Target, an acyl-CoA dehydrogenase/oxidase N-terminal domain-containing protein from Pseudomonadota: MALATPTATWFNDDHRLYADSVGRFFADHLVPNIERWNEEEIVERNFWHQAGAAGILGATIPQTHGGAGGGIAFDAITAYEQARCGDNGWGFGIQSIVIGYVQAYATEEQKTRWLPQLASGGKRSLH

Starting binder, a nanobody numbered sequentially along its chain: QVQLVESGGGLVQPGRSLRLSCAASGYTVRFFRMAWYRQAPGKQRELVASINNLGIINYADSVKGRFTISRDNGKNTVYLQMNSLKPEDTAVYYCNVGYDPYWGQGTQVTVSS

Folding the sequences together gives this model.
Amino acid sequence: MALATPTATWFNDDHRLYADSVGRFFADHLVPNIERWNEEEIVERNFWHQAGAAGILGATIPQTHGGAGGGIAFDAITAYEQARCGDNGWGFGIQSIVIGYVQAYATEEQKTRWLPQLASGGKRSLH
Amino acid sequence: QVQLVESGGGLVQPGRSLRLSCAASGYTVRFFRMAWYRQAPGKQRELVASINNLGIINYADSVKGRFTISRDNGKNTVYLQMNSLKPEDTAVYYCNVGYDPYWGQGTQVTVSS
């Protein structure tokens, strides 16, 4: 998949609008803080909650567990937009990996308990 | 082609109810934060209610307990149920997807005796 390719057949209007939405969220909430957070080596907890409220953290989680039920392309879009705005300090990629691991290997009770918290930004991956 | 069509506005007396609808085409509402905003004459547009793609809901303080946002993914539609309407709720109401900076025509709600 190449996000820079203008005519990729899998990249539909939902993906395009999602990329725009994520890009605007990052412009408002991530980009102004990149330099300070890199110097402090920490991303504020409020940013994680803002990302959860924007729907960025749970795009691939099934609706039965509190997510949007989208495919992995949505998380790939978020990672692309993060890189494009110049940030590599926010741990979205690790969060996406943890969600994938929980979906693949956790019991239904664990998924019901953990996935909504991860999606809301109330429980960050790996403490 | 992405379009949002707001409907359900009208003239009602104080204390009455209206239900606004936002029908979407060209994208799937399930994947996005959806929101209702309103703008009264001479005032800035303000957020009324939002529901994100996880079902997390936020309301402006002025409407809490009176308004309810909901989403029907099967109909690709977002609703705003407005109860106990007051003259101060008079405004054009707009539906918005994913912080999109472009606004449609909206639907007029007028609360007047």

The site combined helices with glycine-rich loops. The binder's CDR1 lay against target D14, L17 and the loop around A68. CDR2 met the target's G52–G55 stretch and S120, while CDR3 reached S21 and R24. All structures were predicted, and every outcome came from comparing modelled interfaces, with nothing measured.

## Design 1: F31L and N53R

Binder F31 had packed against target D14, G70 and F74, while binder N53 had hydrogen-bonded to the backbone of target G55 and touched A68. Substituting both brought a large predicted loss. No reliable pose emerged, and the two effects could not be separated.

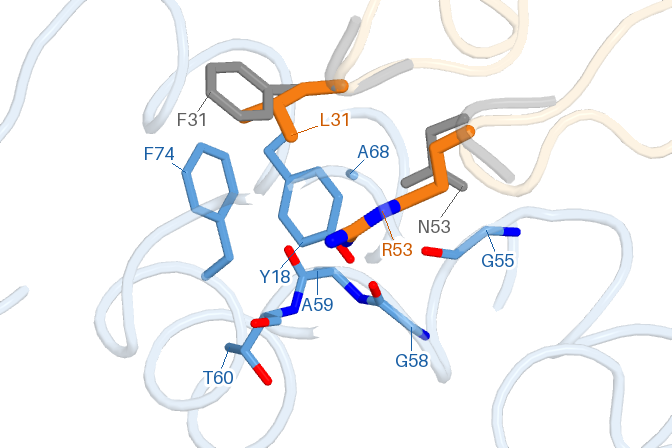
F31L and N53R are laid onto the earlier pose near target G55, A68 and F74, with old side chains gray, new ones orange and target residues blue. In every panel, a dashed line is a polar contact in that particular model; the text follows the consensus of the predictions, so the two can differ.

## Design 2: T28S

Binder T28 had made two hydrogen bonds to target D14, one through its backbone. With serine, the ranking was essentially unchanged. Both bonds survived, suggesting that threonine's methyl group mattered little. The starting design remained the best so far.

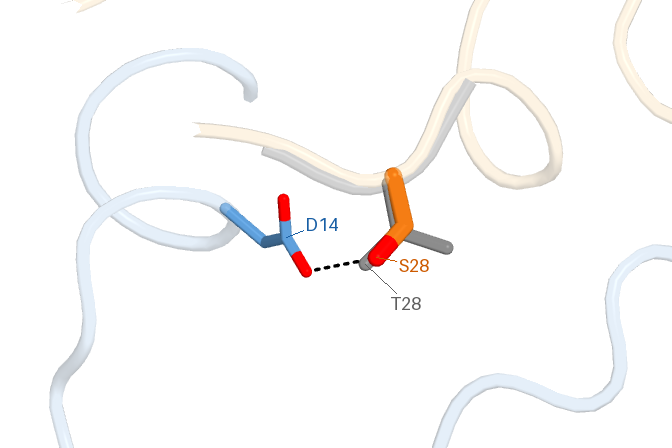
T28S is shown with target D14.

## Design 3: I56R

In CDR2, I56 had rested on target S120. The arginine design ranked higher and became the best so far. R56 packed on target A53 and hydrogen-bonded to the backbone of S120, probably helping because its long side chain offered donors that isoleucine lacked.

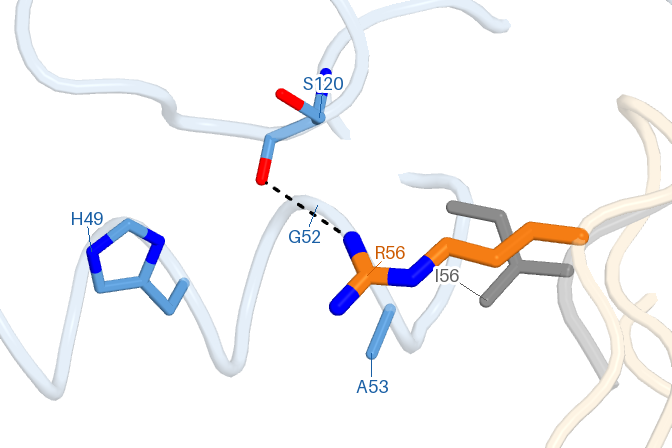
I56R is shown with target G52, A53 and S120.

## Design 4: N53T

This substitution changed binder N53, the partner of target G55 and A68, on its own. The design ranked far lower. Threonine kept a bond to G55 but no longer reached A68, and neighboring binder N52 lost both its bonds to the target backbone. The shorter, branched side chain may have unsettled the loop.

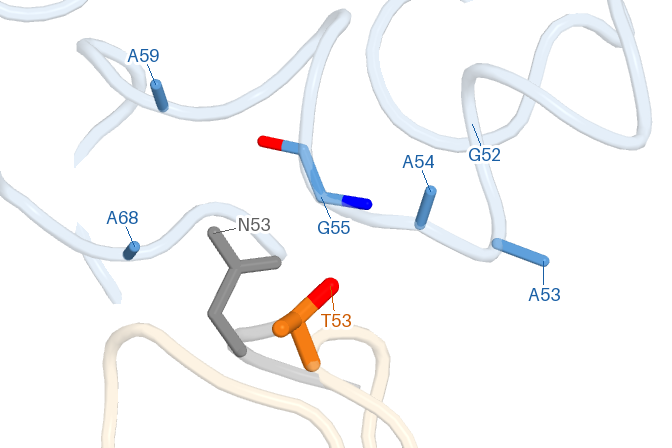
N53T is shown with target G55 and A68.

## Design 5: R30D

Binder R30 had lain against target Q63 and hydrogen-bonded to the backbone of A68. A large predicted loss followed its replacement by aspartate, and the binder could not be placed with confidence. A short, negative side chain probably could neither reach that backbone nor donate a bond to it.

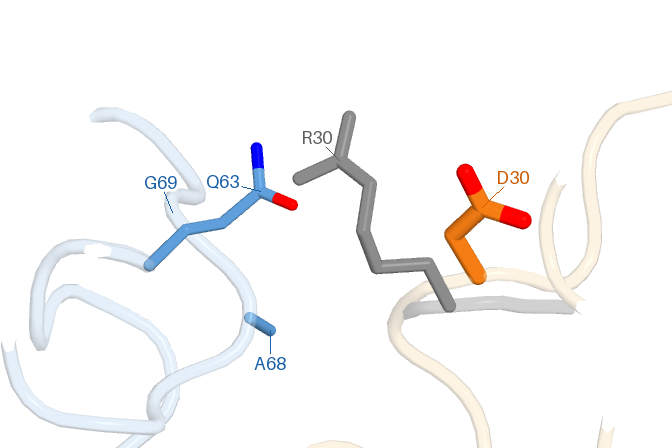
R30D is laid onto the earlier pose beside target Q63, A68 and G69.

## Design 6: N53W

Tryptophan replaced binder N53, which had sat against target G55 and A68. This design ranked much lower and had no dependable pose. The large ring system may not have fitted so close to the target backbone.

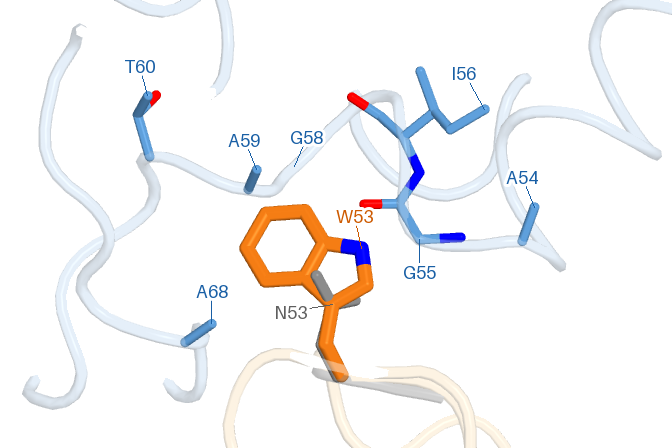
N53W is laid onto the earlier pose near target G55, A59 and A68.

## Design 7: L54G and P101S

Binder L54 had packed on target G58, G67 and A119, and binder P101 on target R24. Together the substitutions gave a predicted gain, and both were carried forward. G54 only grazed target G66 and G67, while S101 hydrogen-bonded to target D20. Binder Y99 left target A54 and gained bonds to D28 and H29. These new polar contacts plausibly helped, though neither substitution could be credited alone.

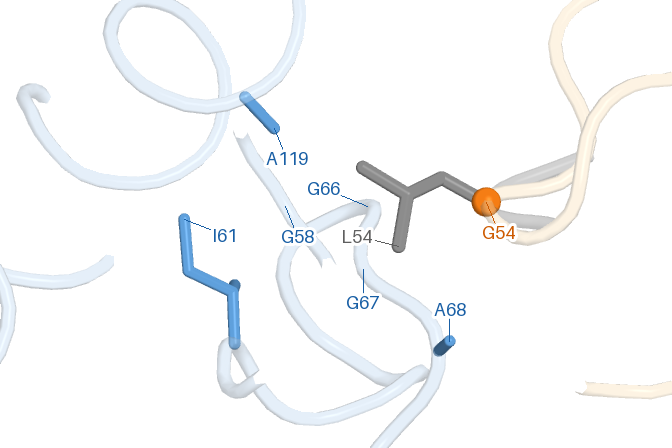
L54G is shown with target G58, G66, G67 and A119.

## Design 8: N52Y

Binder N52 had hydrogen-bonded to the backbone of target G52 and A53. With tyrosine there, the design ranked far below the best so far. The ring touched A53 but made neither bond, and binder R56 and Y99 lost their bonds to target S120 and S21. The added bulk seemed to disturb contacts well beyond its own position.

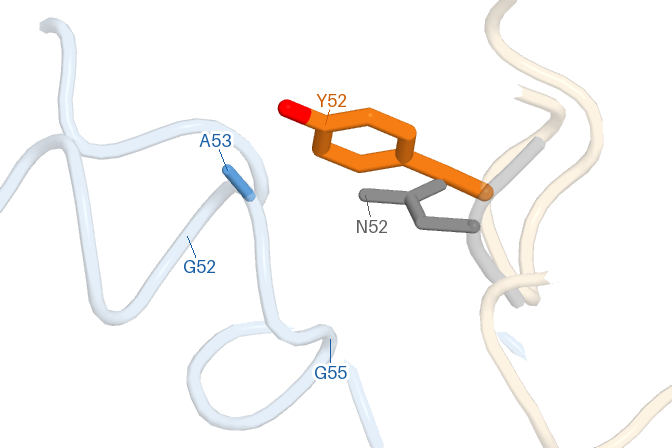
N52Y is shown with target G52, A53 and G55.

## Design 9: G54L and R56T

Binder G54 had hardly contacted the target, whereas R56 had engaged target A53 and S120. The pair of substitutions ranked lower. Leucine recovered its packing on target G58, G67 and A119, but threonine found no consistent partner. Either losing arginine's reach or restoring leucine's bulk could have been responsible.

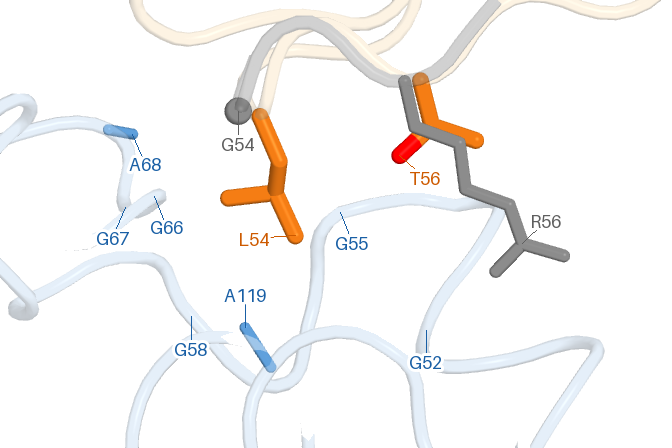
G54L and R56T are shown with target G52, G58, G67 and A119.

## Design 10: N53F

Phenylalanine took the place of binder N53, which had bonded to target G55 and packed on A68. The predicted loss was large. F53 packed on target G55, G67 and A68, and its backbone bonded to Q63, but the G55 bond vanished along with both bonds from binder N52. Extra packing apparently could not replace that polar network.

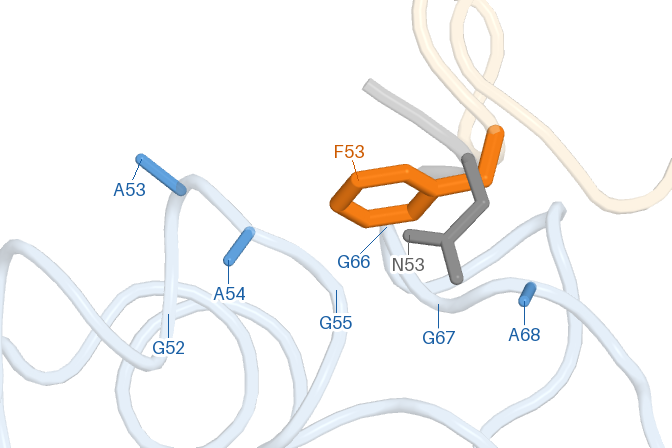
N53F is shown with target G55, G67 and A68.

## Design 11: Y102Q

In CDR3, Y102 had packed against target L17. Glutamine ranked far lower and left the pose uncertain. A flexible, polar side chain was probably a poorer cover for leucine than an aromatic ring.

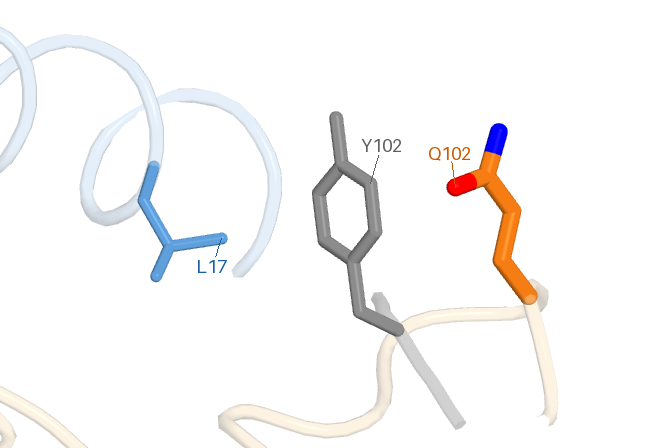
Y102Q is laid onto the earlier pose beside target L17.

## Design 12: T28V and N53T

Binder T28 had bonded to target D14, and binder N53 to target G55. Changing both produced a large predicted loss, with no trustworthy pose. Valine lacked a hydroxyl for D14, but N53T had already fared badly alone, so valine's share was unknown.

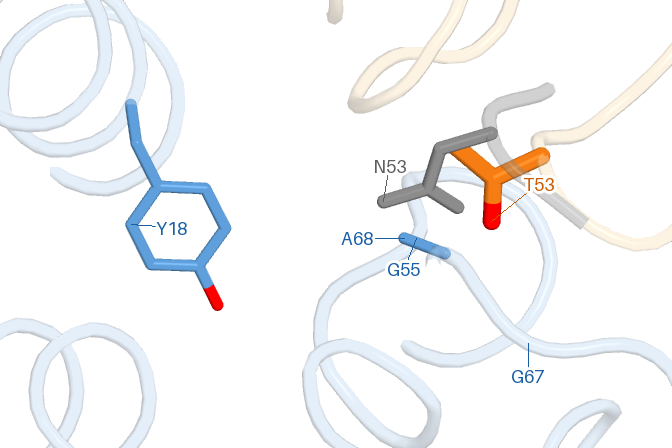
N53T is shown with target G55, G67 and A68.

## Design 13: N52A

Alanine replaced binder N52, the hydrogen-bond partner of target G52 and A53. The design ranked lower, though the drop was milder than with tyrosine. Alanine only brushed target A53, and binder R56 again lost its bond to S120. Since both a small and a large replacement fell short, asparagine's amide probably mattered.

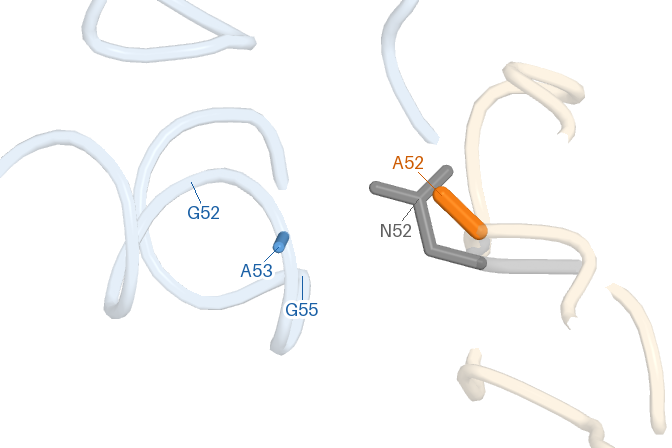
N52A is shown with target G52, A53 and G55.

## Design 14: G54E

Binder G54 had only skimmed target G66 and G67. Introducing glutamate led to a large predicted loss. E54 packed on target A119, and binder Y99 lost its bond to D28. An unpaired charge may have been costly here, but the contacts did not fully explain the drop.

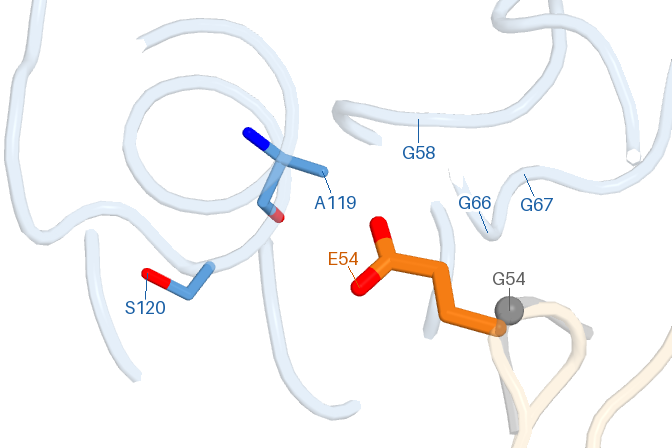
G54E is shown with target G66, G67, A119 and S120.

## Design 15: F31G and Y99R

Binder F31 had covered target D14, G70 and F74. Binder Y99 had lain along target S21, R24 and F25, bonding to S21, D28 and H29. The double substitution ranked far lower and yielded no convincing pose. Removing two well-packed rings was the likely cause, with each one's share unresolved.

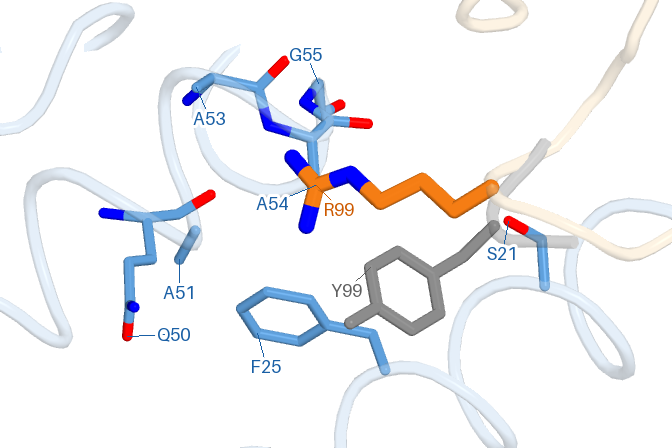
Y99R is laid onto the earlier pose near target S21, F25 and A54.

## Design 16: F32L

Binder F32 had packed on target D14, L17 and Y18. Leucine brought a predicted gain and was kept. It touched only L17, but binder V2, Y27 and F31 gained contacts with target L17, D13 and A68, respectively. Binder T28 and N52 each lost a hydrogen bond, and R30 left target Q63. The smaller residue may have let CDR1 settle better, although these mixed changes gave no clear explanation.

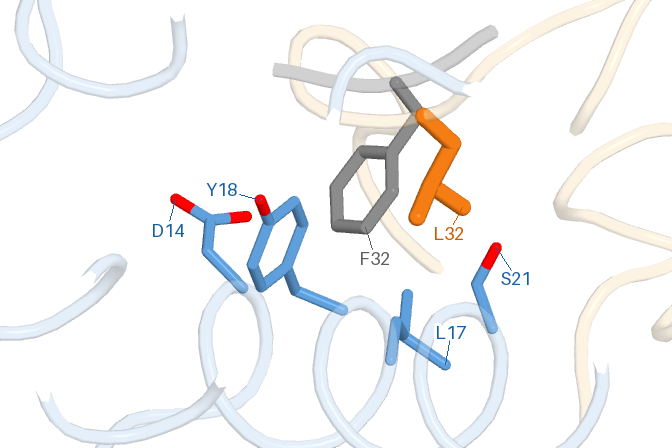
F32L is shown with target D14, L17, Y18 and S21.

## The final design

Design 16 was the best overall. It carried F32L, L54G, I56R and P101S, ranked far higher than the start and had a confidently predicted interface.

Final sequence: QVQLVESGGGLVQPGRSLRLSCAASGYTVRFLRMAWYRQAPGKQRELVASINNGGRINYADSVKGRFTISRDNGKNTVYLQMNSLKPEDTAVYYCNVGYDSYWGQGTQVTVSS

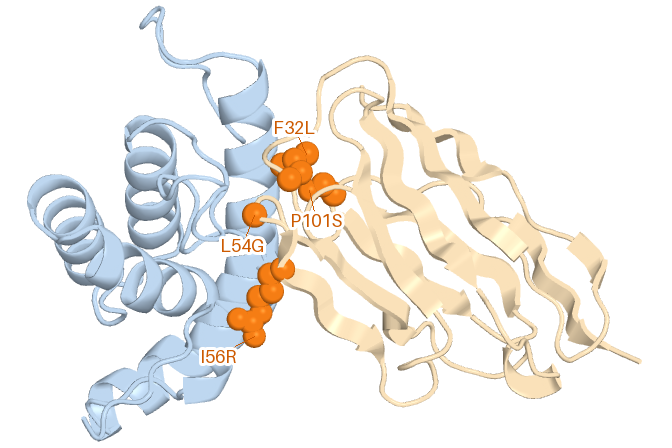
The final complex is shown with the target pale blue, the binder pale orange and the changed side chains as orange spheres.

## What the target wanted

Along the target's exposed backbone, the predictions favored hydrogen-bonding side chains of the right length: binder N52 for target G52, N53 for G55, R30 for A68 and R56 for S120. Every design that replaced either asparagine ranked lower.

On the helices, they favored nonpolar cover for target L17, with leucine at binder position 32 and tyrosine at 102. Either threonine or serine at 28 suited target D14. Binder F31 and Y99 made broad contacts in the models, although each was changed only alongside another residue. Likewise, glycine at 54 and serine at 101 were favored as a pair.

The choices to avoid, according to the predictions, were aromatic rings at binder positions 52 and 53, alanine at 52, threonine at 53, acidic residues at 30 and 54, and glutamine at 102.